# Single substitutions in a minibinder against an Enterococcus MerR-type protein

The target is an HTH merR-type domain-containing protein from Enterococcus.

Target sequence: MYKISEVSKMIGFSVPTLRYYEELGISAPAKNKSGYREYSEADVEWLRFIHRLKHTGMDLESIKKYSQLRSQGDQTIEKRMKLLATQRNRLLTEKRKIEQHLTFLEEKQKTYKEMLADRDR

Starting minibinder: GNKSMTIKQMTDLLRKQPEPDFYVFLLRRFLAARGLDIDKDLDVVLSISEIEKFLSFADEMDAKKQAAEQ

Every structure and outcome here is a computed prediction, and none has been confirmed by experiment.

Candidate 1. The L55V substitution is predicted to hurt binding badly compared with the starting design, our initial template (the best design so far, on which each candidate is built). Leu55, in the binder's third helix, nestles against the target's Pro16, Thr17 and Tyr20. The valine variant cannot be placed reliably on the target, so its contacts are unknown. Valine is shorter and less suited to a helix, and may fail to fill the space.

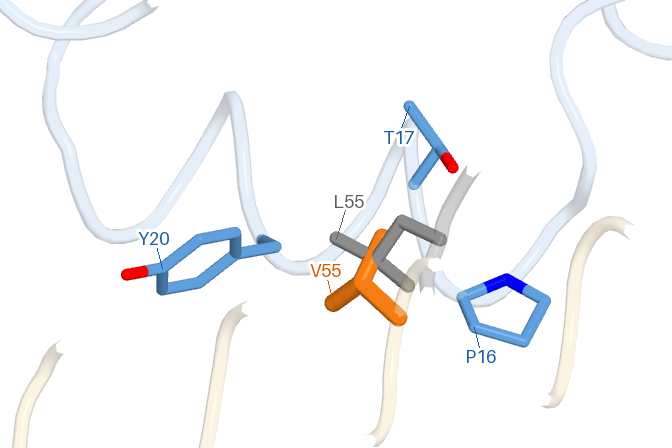
L55V beside target Pro16, Thr17 and Tyr20, with the old side chain in gray, the new one in orange and the target's residues in blue. Dashes in these pictures mark polar contacts in a single prediction; the text follows the consensus of the predictions, so the two can differ.

Candidate 2. Relative to the template, D59L makes the predicted interaction far weaker. The binder's Asp59, a turn along the same helix, touches target Phe13 and hydrogen bonds to target Ser14 and Thr17, including the serine's backbone. Leucine's side chain cannot form hydrogen bonds, which probably explains why no convincing complex emerges.

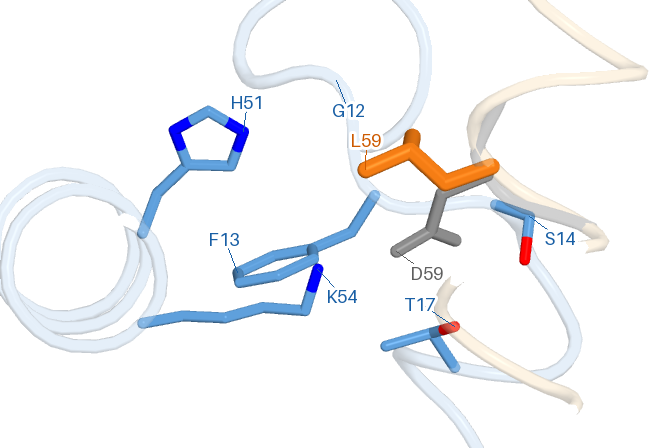
D59L laid onto the template's pose, near target Phe13, Ser14, Thr17 and Lys54.

Candidate 3. The D62W variant, built from the same template, is modelled as the weaker binder. Asp62, farther along the binder's third helix, rests against target Ser14. With tryptophan, the binder's position becomes uncertain. A bulky double ring may be a poor match for this small polar neighbor.

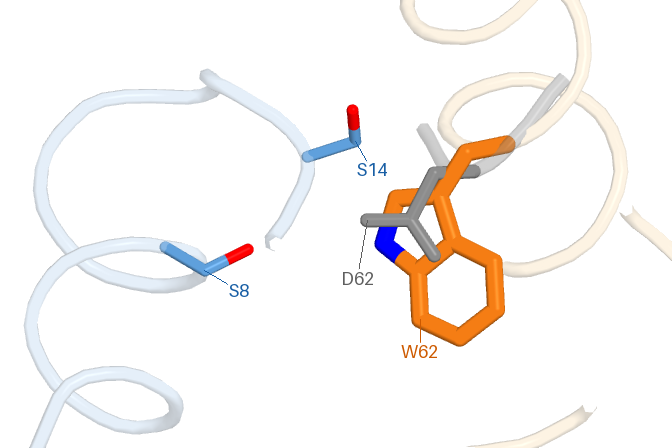
D62W with target Ser8 and Ser14.

Candidate 4. The E52R variant is expected to bind much less avidly than the template. Glu52, also in the binder's third helix, lies against target Leu60 and hydrogen bonds to its backbone. The arginine variant yields no dependable arrangement to inspect. Plausibly, a long, positive side chain that donates hydrogen bonds cannot stand in for a carboxylate that accepts them.

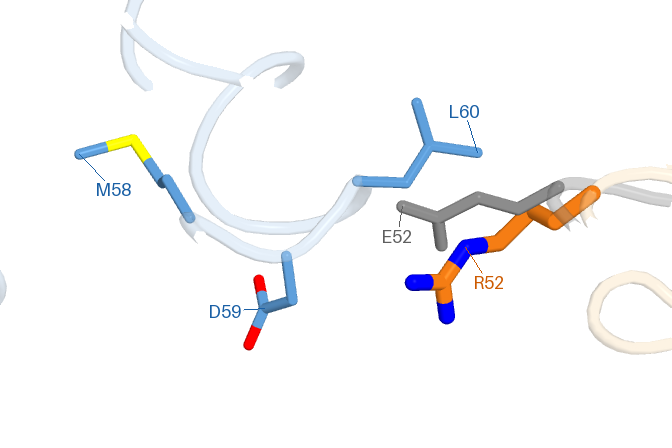
E52R beside target Met58, Asp59 and Leu60.

Candidate 5. The Y23M variant probably binds less strongly, according to the prediction. Tyr23, in the binder's second helix, sits against target Pro16, while methionine leaves the docking unresolved. Aromatic rings often pair well with proline, and a flexible chain may be a poor replacement for that flat surface.

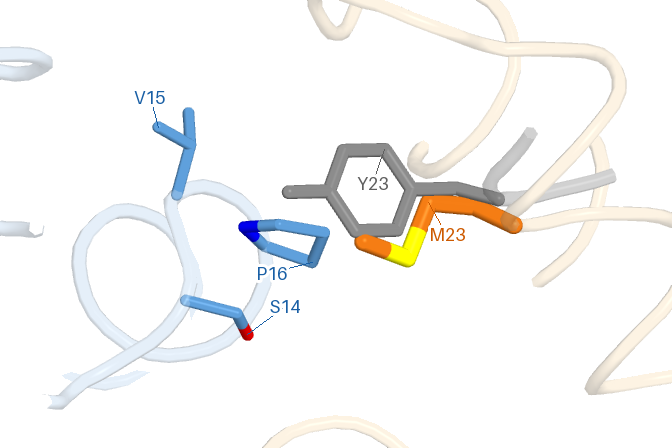
Y23M with target Ser14, Val15 and Pro16.

Candidate 6. One would expect the Y23F variant to bind more tightly than the template. The binder's Phe23 keeps tyrosine's contact with target Pro16 and also meets target Ser14. Read alongside the methionine result, this suggests that the ring is the useful part and fits more snugly without its hydroxyl. Y23F is carried forward in the new template.

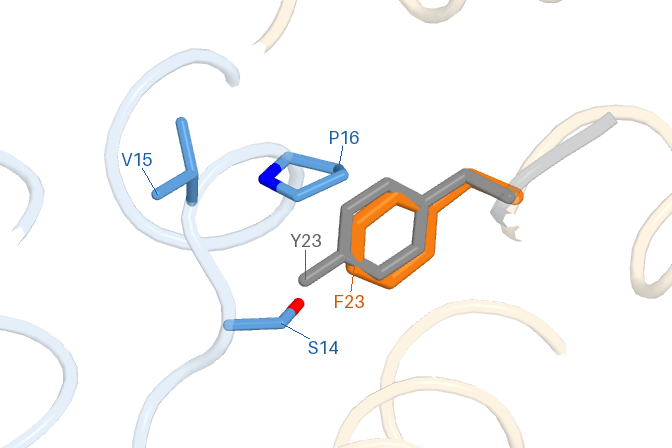
Y23F with target Ser14, Val15 and Pro16.

Candidate 7. The L14A substitution hurts predicted binding. Leu14, in the binder's first helix, leans on target Pro16, whereas alanine has no lasting contact with the target. Elsewhere, binder Leu13 picks up target Arg19 and binder Pro18 picks up target Val15, while binder Lys3 parts from target Leu24. The gains apparently do not make up for the lost packing.

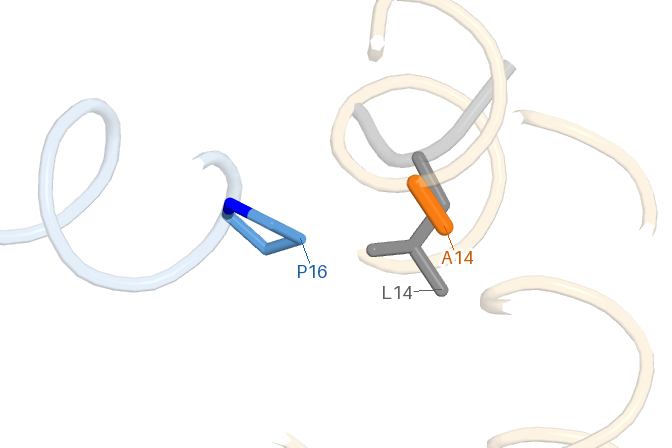
L14A beside target Pro16.

Candidate 8. Relative to the template, A58Q makes the computed interaction weaker. Ala58, in the binder's third helix, only grazes target Ser14. There may be too little room for glutamine, but the variant's placement is too uncertain for contacts to explain the result.

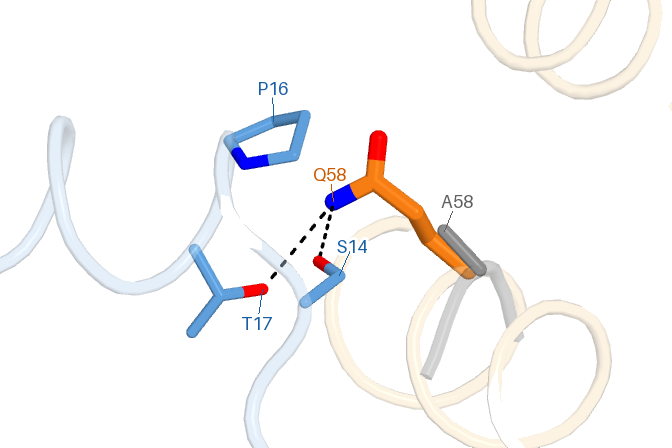
A58Q near target Ser14, Pro16 and Thr17.

Candidate 9. Built from the template, the L14D variant is predicted to be the weaker binder by a wide margin. It puts a charge where the binder's Leu14 covered target Pro16, and no well-defined complex results. Alanine merely removed nonpolar surface. Aspartate probably adds the cost of stripping water from a carboxylate beside a ring that offers it no partner.

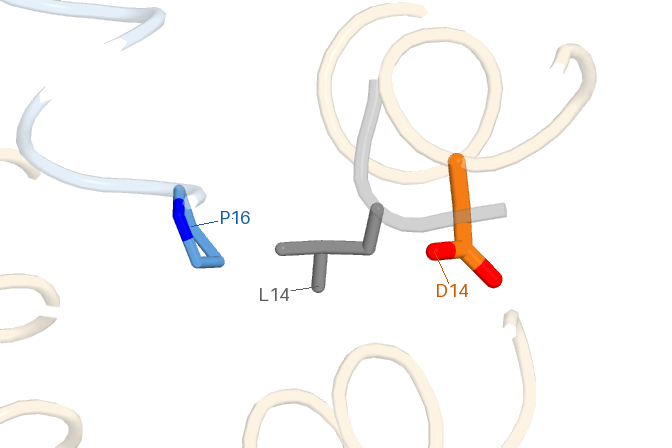
L14D superimposed on the template's pose, beside target Pro16.

Candidate 10. The D62T variant is expected to bind less avidly than the template. Where the binder's Asp62 rested on target Ser14, threonine only brushes that residue and target Ser8. Binder Glu52 also loses its hydrogen bond to the backbone of target Leu60. Since tryptophan fell short too, aspartate's shape or charge may matter here.

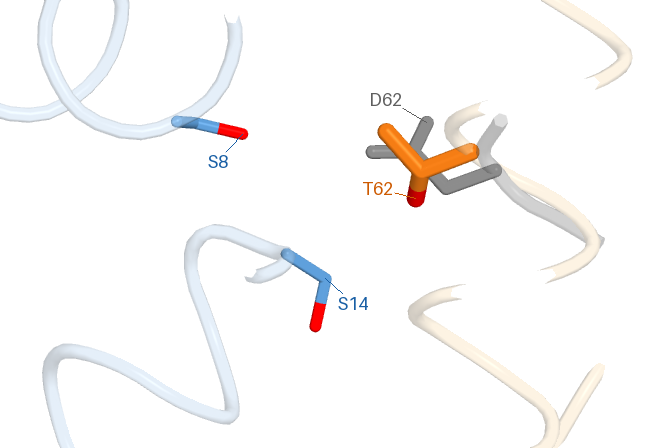
D62T with target Ser8 and Ser14.

Candidate 11. The L55E variant is predicted to bind far less strongly. The binder's Leu55 lies on a largely nonpolar patch formed by target Pro16, Thr17 and Tyr20, and with glutamate there is no trustworthy fit. Glutamate has the reach that valine lacked, so the likelier problem is burying its charge.

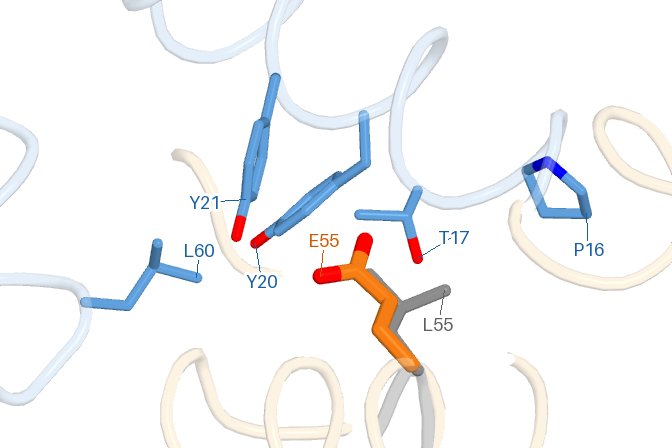
L55E laid onto the template's pose, among target Pro16, Thr17, Tyr20, Tyr21 and Leu60.

Candidate 12. One would expect the E50T variant to bind about as tightly as the template. Position 50 is in the binder's third helix, but neither glutamate nor threonine keeps in touch with the target from there, which probably explains the indifference. The template retains Glu50.

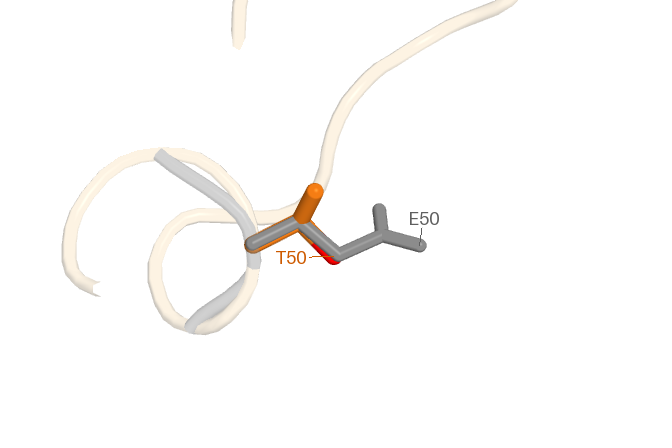
E50T, with no target residue close enough to be drawn.

Candidate 13. The D59L substitution, now made on the template containing Phe23, again hurts predicted binding severely. The binder gives up the carboxylate that bonded to target Ser14 and Thr17, and it finds no clear position. Better packing at binder position 23 evidently cannot cover that loss.

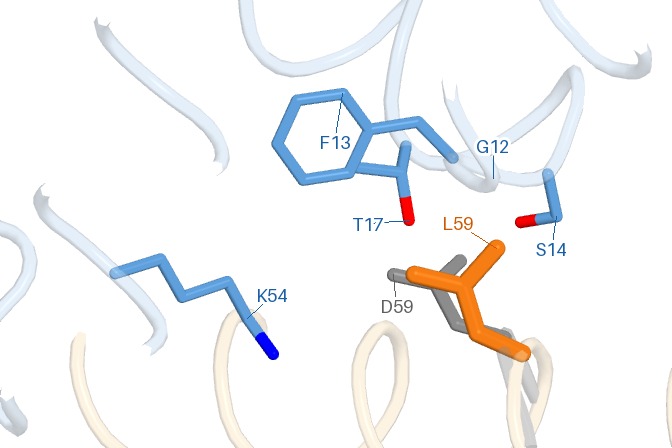
D59L superimposed on the template's pose, near target Phe13, Ser14, Thr17 and Lys54.

Candidate 14. Relative to the template, L55Q makes the modelled interaction much weaker. The binder trades leucine's packing against target Pro16, Thr17 and Tyr20 for an uncertain binding geometry. Glutamine resembles glutamate without the charge, so it seems that even a neutral amide is too polar for this patch.

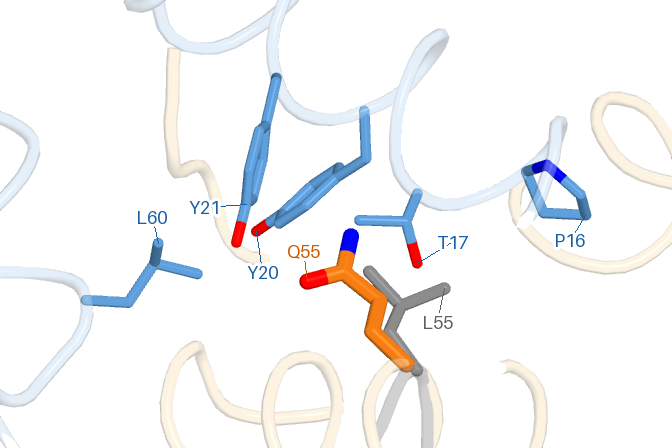
L55Q laid onto the template's pose, among target Pro16, Thr17, Tyr20, Tyr21 and Leu60.

Candidate 15. Made from the same template, the L55H variant is computed to be the weaker binder. Like leucine, histidine contacts target Pro16, Thr17 and Tyr20. Binder Pro18 now meets target Val15, and binder Asp59 adds packing against target Thr17 and a salt bridge to target Lys54. However, the backbone hydrogen bond between binder Lys3 and target Tyr20 disappears, as does binder Ile48's contact with target Leu60. The ring may fill the space tolerably while matching it less well in shape and polarity.

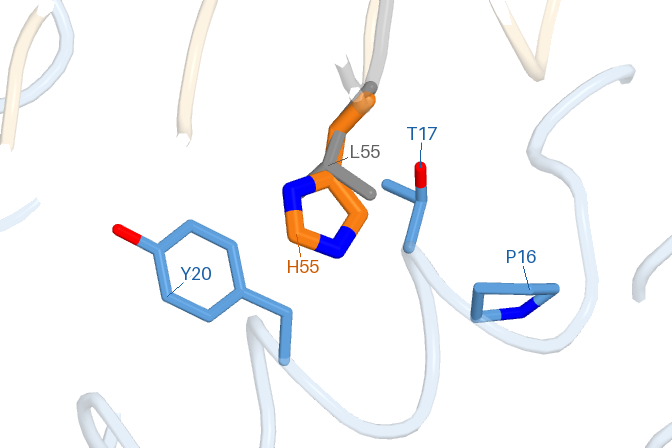
L55H beside target Pro16, Thr17 and Tyr20.

Candidate 16. The D59H variant is expected to bind far less avidly than the template. No reliable complex shows what becomes of the binder's hydrogen bonds to target Ser14 and Thr17. Histidine can form such bonds, but its ring probably cannot reproduce the way a compact carboxylate accepts them from backbone and hydroxyl groups together.

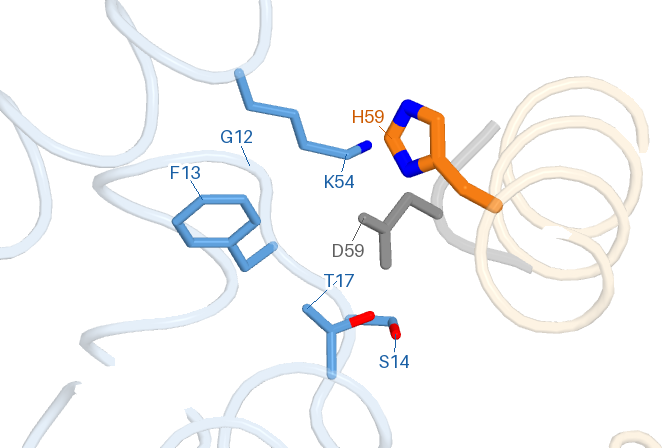
D59H near target Phe13, Ser14, Thr17 and Lys54.

Candidate 17. The E52D variant probably binds much more strongly, going by the prediction. The binder's Asp52 stays against target Leu60 but exchanges glutamate's hydrogen bond to that residue's backbone for a salt bridge with target Lys54. Shortening the side chain by one carbon appears to put the charge where the lysine can use it. That nearby positive charge could also explain arginine's poor showing. E52D joins Y23F in the template.

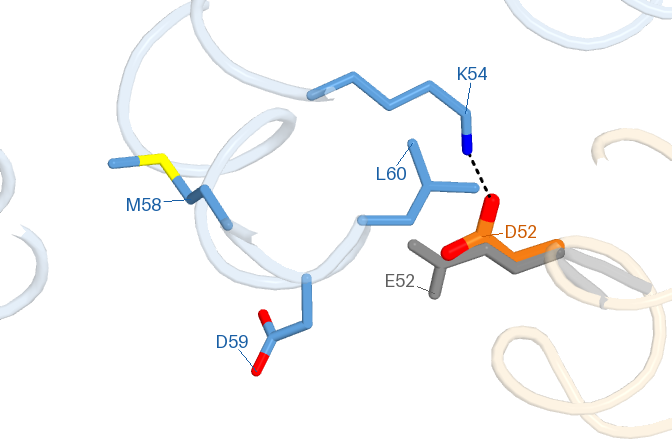
E52D with target Lys54, Met58, Asp59 and Leu60.

Candidate 18. One would expect the L13F variant to bind more tightly than the template. Leu13, in the binder's first helix, touches target Pro16, and phenylalanine extends that contact to target Arg19 and Tyr20. Binder Gly1 also gains a backbone hydrogen bond to target Lys64, binder Gln17 shifts from target Val15 to Pro16, and binder Pro18 takes up target Val15. The broader ring plausibly helps by covering more of the target's helix. L13F is carried forward.

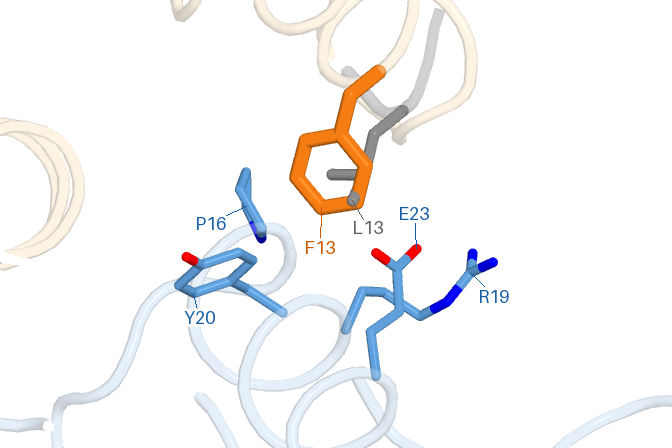
L13F beside target Pro16, Arg19, Tyr20 and Glu23.

Candidate 19. The L55M substitution is roughly neutral for predicted binding. Methionine preserves leucine's contacts with target Pro16, Thr17 and Tyr20, and a new salt bridge between binder Lys3 and target Glu23 brings no clear advantage. A nonpolar side chain of about leucine's size seems to be enough. The template keeps Leu55.

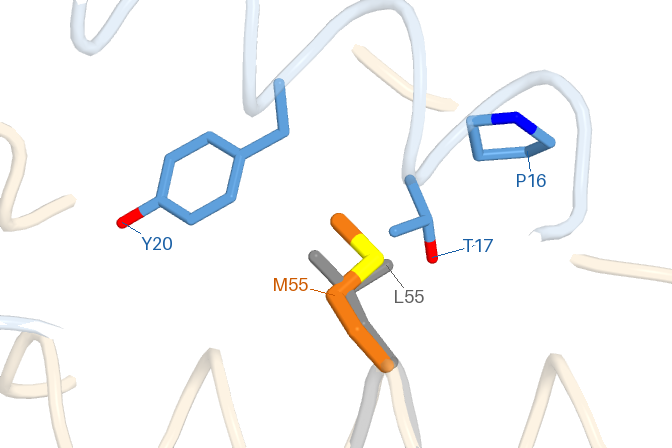
L55M beside target Pro16, Thr17 and Tyr20.

The best design of the series is L13F/Y23F/E52D. It is predicted to bind far better than the starting design, and its interface is modelled with confidence.

Final sequence: GNKSMTIKQMTDFLRKQPEPDFFVFLLRRFLAARGLDIDKDLDVVLSISEIDKFLSFADEMDAKKQAAEQ

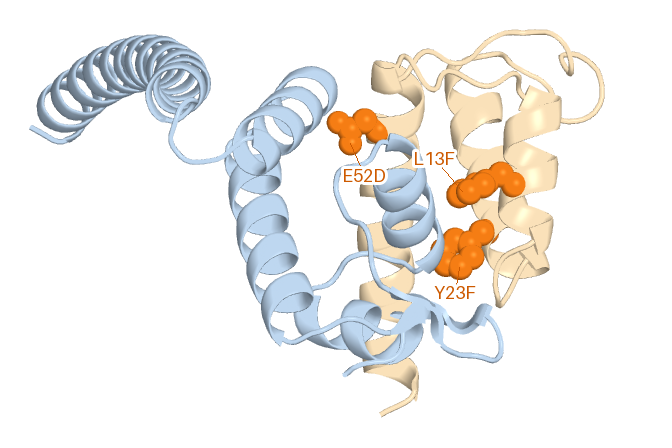
The whole final complex, with the target in pale blue, the binder in pale orange and the L13F/Y23F/E52D side chains as orange spheres.

The predictions favor a binder that surrounds the target's Pro16 and Tyr20 with nonpolar side chains. On the binder, that means leucine or methionine at 55, leucine at 14, and phenylalanine at 13 and 23. Binder Met5 and Ile51 add packing against target Tyr20, and binder Ile48 reaches target Leu24, Leu60 and Glu61, though these positions were not varied.

Beside that patch, the predictions favor short acidic side chains along the binder's third helix. Binder Asp59 hydrogen bonds to target Ser14 and Thr17, binder Asp52 pairs with target Lys54, and binder Asp62 rests on target Ser14. Length appears to matter as well as charge, since aspartate does far better than glutamate at 52.

The binder substitutions to avoid most are valine, glutamate or glutamine at 55, aspartate at 14, arginine at 52, and leucine or histidine at 59. Smaller but clear predicted losses come with alanine at 14, methionine at 23, histidine at 55, glutamine at 58, and tryptophan or threonine at 62. Binder position 50, which does not engage the target, accepts threonine with little change.